Designing a minibinder for a bacterial carrier protein

A serine sits at the start of a short helix in this site, just after an aspartate and beside a patch of leucine, isoleucine and valine. It belongs to the target, bacterial D-alanine--poly(phosphoribitol) ligase subunit 2, and the binder is a helical miniprotein of 93 residues. All structures here are computed, and every statement about binding is a prediction drawn from a modeled interface, not a measurement.

Target sequence: MMRETSALSACKDSVRAFLAANFYVGDVAGLNDDSSLIDQGIIDSTGVLEVVGFIEQTFGIAVDDCELLPENLDTIEGIAAYVIRKQHEPAPTDALVRVT

Starting binder: PPPPRERRRERGRRLWRRFRELFRRMGGREPSEDDIREIVEMLIEELRELNPDAEEPVEEVRRNRREIGRRLLEKPFREGYFEFIALLRRFLR

The serine is target S45. Nearby are the hydrophobic I38, V48, L49, L68, L69, P70 and L73, with the acidic D39, D44, E50, E56, D65 and D74 around them. The binder lays helix 4 across this patch, while its helix 1 reaches target A21, N22, F23 and I38. Each mutant is compared with the parent sequence, meaning the best design up to that point.

Mutant 1 combines E46->S, Y81->I and A86->Y, and predicted affinity decreases. Binder Y81 lies against target I38, D44 and S45 and hydrogen bonds to the S45 backbone. Isoleucine, shorter and without a hydroxyl, keeps only I38. Y86 meets target D65 instead of L68, and S46 gives up a faint contact with target S45 and T46. Losing the tyrosine's hold on S45 is a plausible cause, though the substitutions are not tested separately.

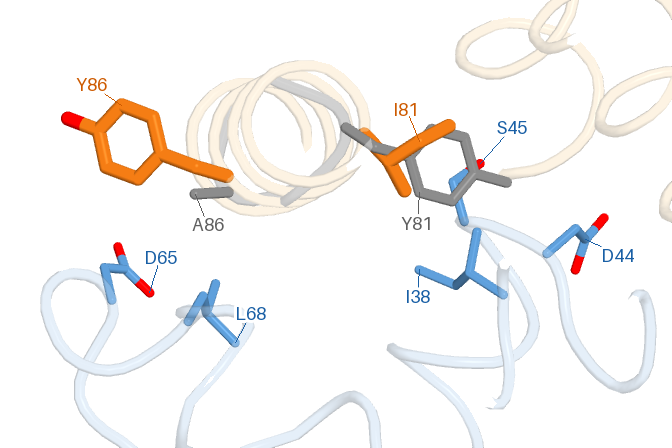
Y81->I and A86->Y near target I38, D44, S45, D65 and L68, with old side chains in gray, new ones in orange and target residues in blue. These views use one predicted model apiece and draw its polar contacts as dashes; a bond that most other predictions lack is treated as absent in the text.

Mutant 2 carries R78->N, R89->Y and R90->F. Predicted affinity decreases sharply, and the model cannot place the binder reliably, so the new contacts are unknown. In the parent sequence, R78 forms salt bridges with target D39 and D74. R89 pairs with target E56 and D65, hydrogen bonds to the V63 backbone and rests against L49 and L68, while R90 only grazes D65. Removing so much positive charge opposite an acidic surface probably accounts for the drop.

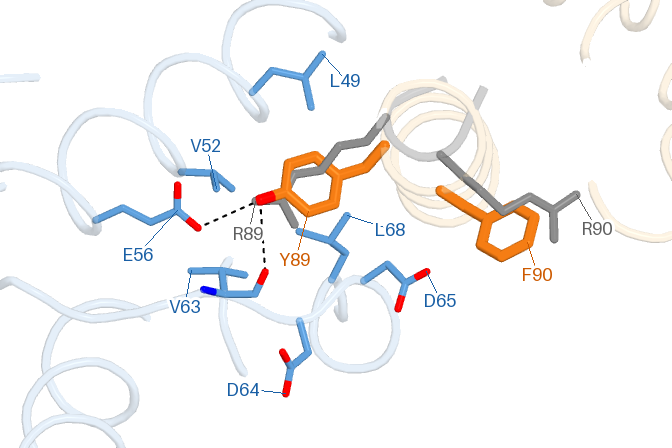
R89->Y and R90->F beside target L49, V52, E56, V63, D64, D65 and L68.

Mutant 3, with R9->K, E79->N and F82->V, shows a decrease in predicted affinity. Binder F82 occupies the middle of the hydrophobic patch, touching target I38, V48, L68, L69, P70, L73 and D74. Valine reaches only L68, L69 and P70, which suggests it is too small for the space. K9 keeps target F23 but loses the hydrogen bond to the N22 backbone, and N79 touches target P70 as the glutamate did.

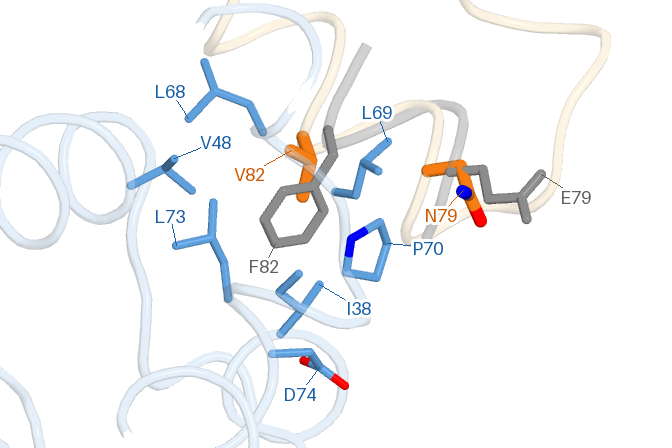
F82->V and E79->N with target I38, V48, L68, L69, P70, L73 and D74.

Mutant 4 brings together R9->L, R78->K and F82->M, leaving predicted affinity essentially unchanged. Methionine is long and flexible enough to retain the phenylalanine's hydrophobic partners, missing only target D74. K78 preserves the salt bridges to target D39 and D74 and adds a hydrogen bond to S36. L9 trades the bond to target N22 for contact with Y24, alongside F23. The chemistry on helix 4 is largely conserved, and the parent sequence stays.

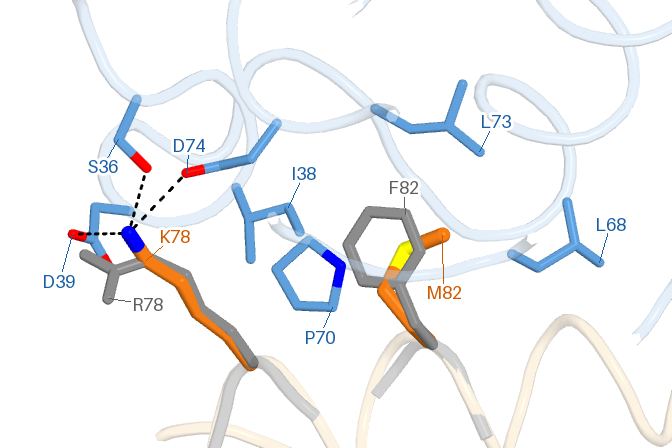
F82->M and R78->K among target S36, I38, D39, L68, P70, L73 and D74.

Mutant 5 has R5->L, Y81->K and A86->I. The decrease in predicted affinity is large, and no trustworthy binding arrangement emerges. The substitutions remove the arginine that hydrogen bonds to the target A21 backbone and the aromatic ring beside target I38 and S45. They also put a branched side chain where alanine meets target L68. Any of these could contribute.

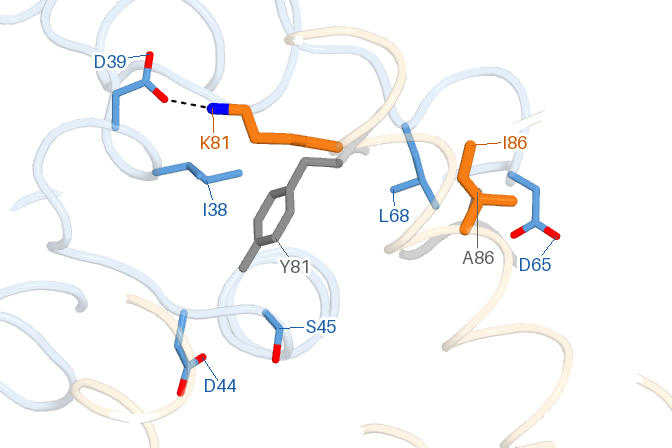
Y81->K and A86->I near target I38, D39, D44, S45, D65 and L68.

Mutant 6 makes F77->L, Y81->F and R89->I, and predicted affinity goes down. F81 still touches target I38 and S45, but without the hydroxyl it loses the backbone hydrogen bond, and the D44 contact goes too. I89 retains only target L49, giving up L68, the salt bridges to E56 and D65 and the bond to V63. L77 falls out of contact with target I38. Hydrophobic contact alone seems a poor replacement for side chains that also make polar bonds.

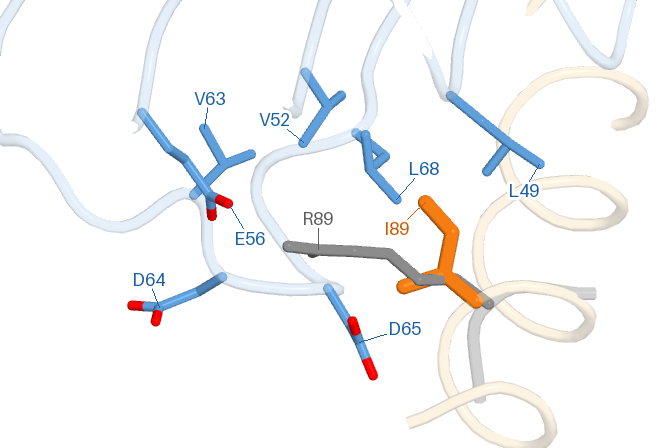
R89->I facing target L49, V52, E56, V63, D64, D65 and L68.

Mutant 7 introduces G12->R, W16->F and F82->W. Predicted affinity decreases. R12 gains a salt bridge with target E50 and a hydrogen bond to T46, and W82 touches the same target residues as the phenylalanine. On the other side of the balance, F16 lacks the indole NH and loses the bond to the target I38 backbone, while binder R78 and E79 part from target P70. The larger ring at 82 may shift its neighbors, but the contacts do not settle the cause.

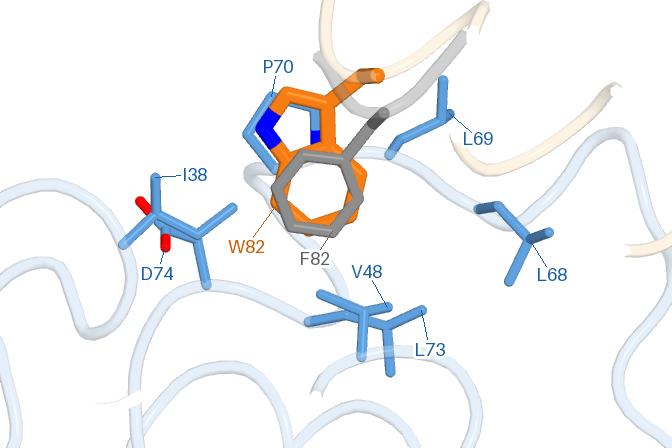
F82->W amid target I38, V48, L68, L69, P70, L73 and D74.

Mutant 8 joins Y81->N, F82->M and I85->Y, with a decrease in predicted affinity. N81 only brushes target I38. Y85 hydrogen bonds to the target D44 backbone and keeps S45 and V48, but leaves L49. M82 makes the same contacts as in mutant 4, where it was tolerated, so suspicion falls mainly on positions 81 and 85.

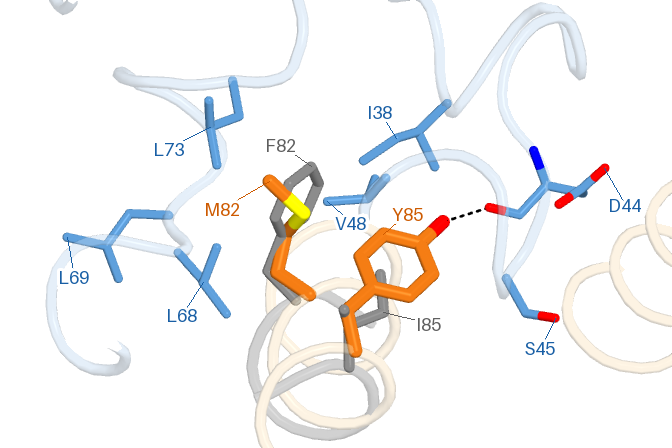
F82->M and I85->Y with target I38, D44, S45, V48, L68, L69 and L73.

Mutant 9 contains G12->V, F77->L and R78->K, and predicted affinity holds about steady. V12 reaches target G41, I43 and D44, where glycine offered almost nothing. K78 again bonds to target S36 while keeping D39 and D74. L77 loses target I38, and binder R9 loses its bond to the target N22 backbone. Gains and losses may cancel, and the parent sequence is retained.

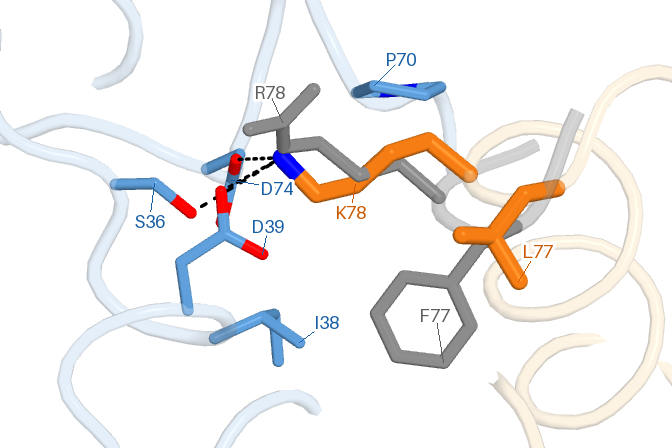
R78->K and F77->L near target S36, I38, D39, P70 and D74.

Mutant 10 tries R5->K, R13->E and A86->G. Here predicted affinity decreases. K5 touches target F23 instead of bonding to the A21 backbone, and binder R9 loses its bond to target N22. E13 makes no lasting contact and places a negative charge where arginine grazed target D44. G86 hardly reaches target L68, and glycine also tends to destabilize a helix. Several modest losses may be adding up.

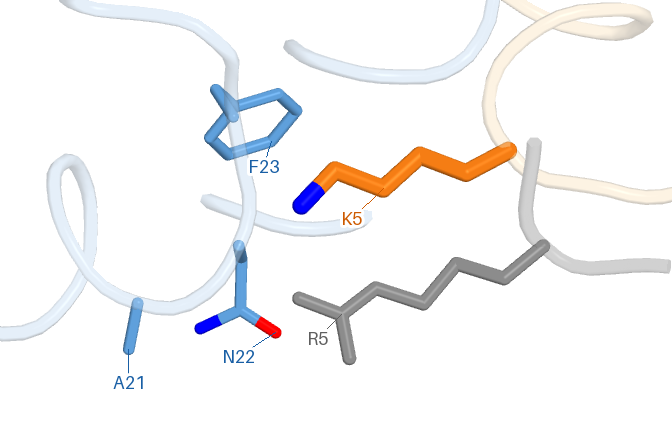
R5->K beside target A21, N22 and F23.

Mutant 11 consists of F82->V, R90->E and R93->G. Predicted affinity decreases steeply, with the binder's position left uncertain. Valine already covered less of the hydrophobic patch in mutant 3. This time the binder also loses the R93 salt bridge to target D65 and gains a glutamate near that aspartate. Poor filling and charge repulsion together are a reasonable explanation.

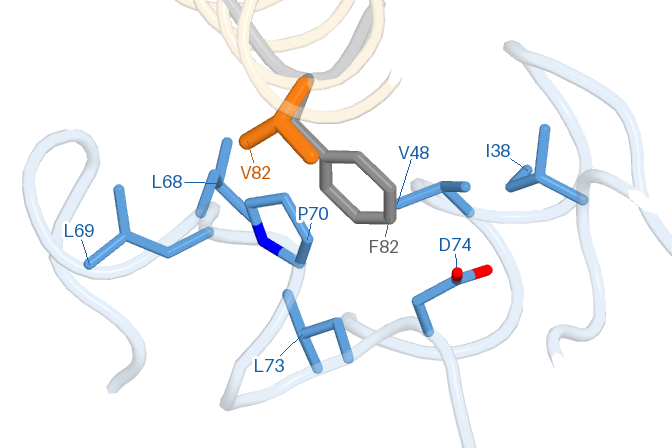
F82->V laid onto the parent sequence's pose, with target I38, V48, L68, L69, P70, L73 and D74.

Mutant 12 substitutes R78->Y, R89->N and R93->N, and the result is a large decrease in predicted affinity. The model settles on no dependable complex. These arginines supply the parent sequence's salt bridges to target D39, D74, E56 and D65, and neutral side chains cannot replace them. As in mutant 2, the result suggests that helix 4 needs positive charge on either side of its hydrophobic center.

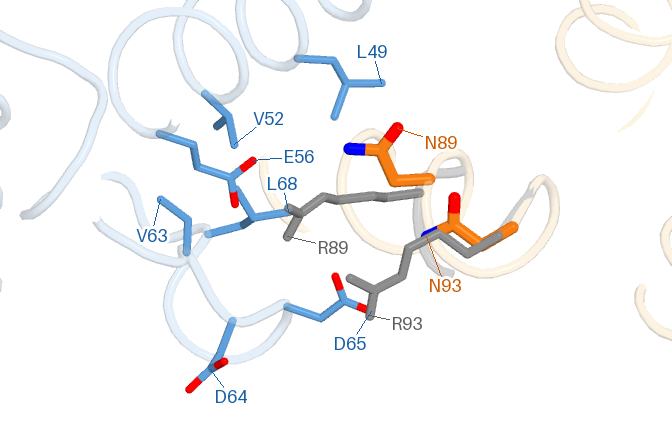
R89->N and R93->N laid onto the parent sequence's pose, with target L49, V52, E56, V63, D64, D65 and L68.

Mutant 13 features R9->Y, G12->L and R89->H. Predicted affinity decreases greatly, and the docking is too uncertain to read new contacts. Histidine is shorter than arginine and mostly uncharged at neutral pH, so it is unlikely to bridge target E56 and D65. The bulkier residues at binder positions 9 and 12 may matter too, although leucine at 9 and valine at 12 were each tolerated in other combinations.

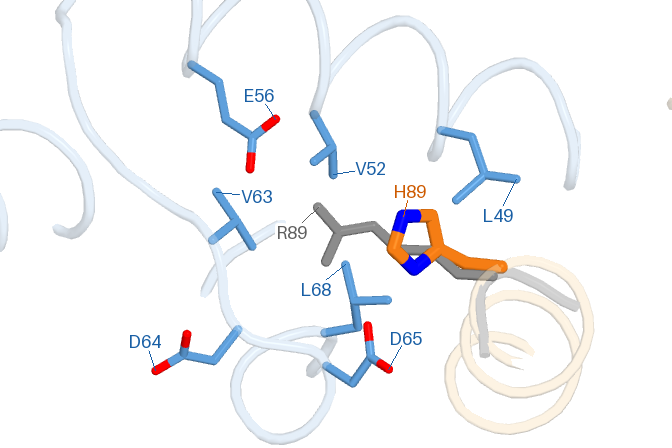
R89->H laid onto the parent sequence's pose, with target L49, V52, E56, V63, D64, D65 and L68.

Mutant 14 combines E49->D, R78->K and A86->R, and predicted affinity increases. R86 keeps the alanine's contact with target L68, adds a hydrogen bond to that residue's backbone and reaches D65. K78 bonds to target S36, D39 and D74, while binder position 49 stays clear of the target. Elsewhere, binder R9 gains a salt bridge to target E50, E79 leaves target P70 and F82 leaves target V48. Since K78 also appeared in two neutral mutants, R86 is a likely contributor, though it is never isolated. All three substitutions pass into the new parent sequence.

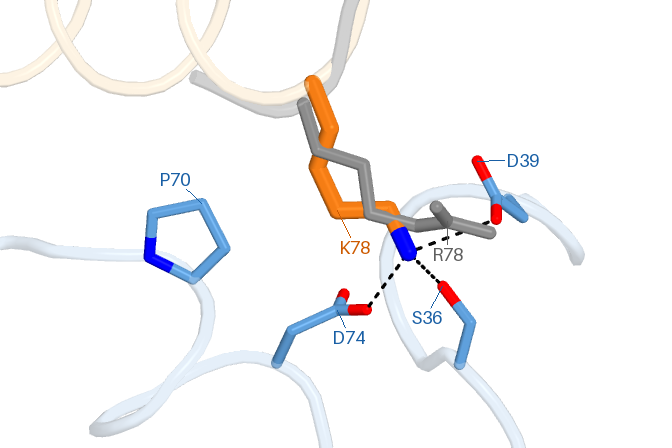
R78->K with target S36, D39, P70 and D74.

Mutant 15 adds P3->S, R17->E and L43->V. Predicted affinity increases over that of mutant 14. None of these binder positions has a persistent target contact before or after. Binder R13 gains a hydrogen bond to the target G41 backbone, and W16 loses a contact with target D39. A small adjustment of the binder's helices is possible, but the contacts do not really explain the gain. This mutant becomes the parent sequence.

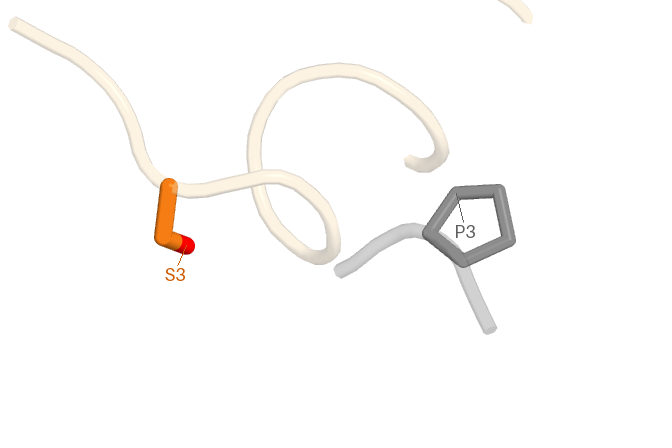
P3->S, with the old binder laid onto the new pose and no target residue close enough to draw.

Mutant 16 applies G12->V, R48->E and Y81->Q, and predicted affinity decreases by a wide margin. Q81 only skims target I38 and D39, abandoning D44 and S45. V12 touches target D44, and binder position 48 remains off the interface. Binder R5, R13 and W16 also lose their hydrogen bonds to target N22, G41 and I38, respectively. V12 was tolerated in mutant 9, so the missing tyrosine is the leading suspect. The parent sequence stands.

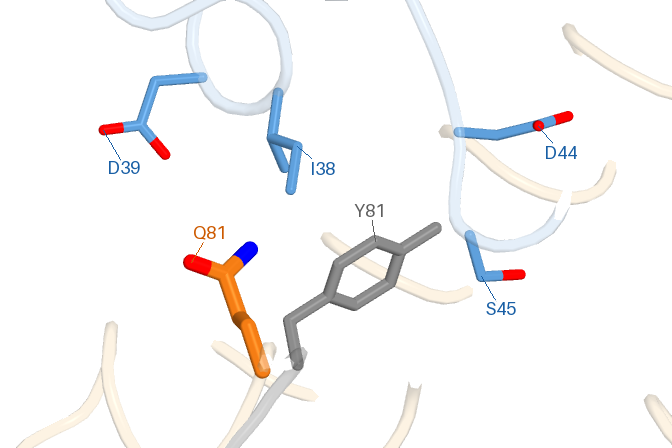
Y81->Q near target I38, D39, D44 and S45.

The best design overall is mutant 15, which carries P3->S, R17->E, L43->V, E49->D, R78->K and A86->R. Its modeled interface is confident, and its predicted affinity is far above that of the starting binder.

Final binder: PPSPRERRRERGRRLWERFRELFRRMGGREPSEDDIREIVEMVIEELRDLNPDAEEPVEEVRRNRREIGRRLLEKPFKEGYFEFIRLLRRFLR

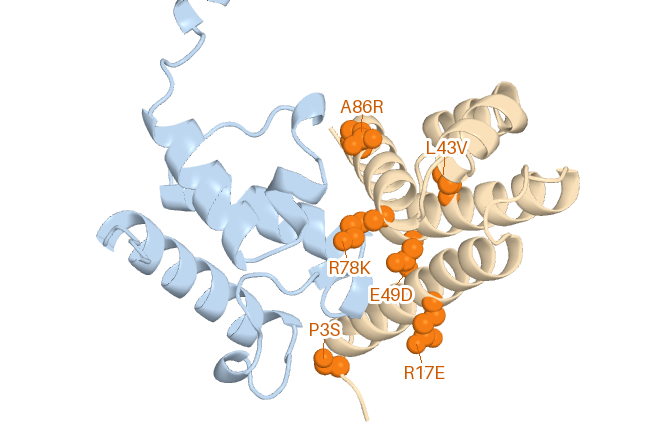
The whole final complex, with the target in pale blue, the binder in pale orange and side chains that differ from the start as orange spheres.

For this target, the predictions favor a helix with a hydrophobic center and positive charge on both sides. Binder position 82 wants a large nonpolar side chain between target I38, V48, L68 and L73: phenylalanine serves, and methionine appears tolerable. I85 covers target S45, V48 and L49. Position 81 favors tyrosine, whose ring and hydroxyl both find partners around target I38 and S45. On the flanks, the models favor lysine or arginine at 78 for target D39 and D74, and arginine at 89 for target E56 and D65. Arginine at 86 adds a bond to the target L68 backbone. From helix 1, R5 and R9 engage target N22 and E50, while R13 and W16 bond to the backbone of target G41 and I38.

The predictions disfavor replacing Y81, removing the charge at 78 or 89, and putting valine or tryptophan at 82, since every mutant that did so fared worse. Acidic residues at binder positions 13 and 90, near target aspartates, also look unpromising. Because the substitutions always came in groups, the patterns that recur across mutants are the safest guide.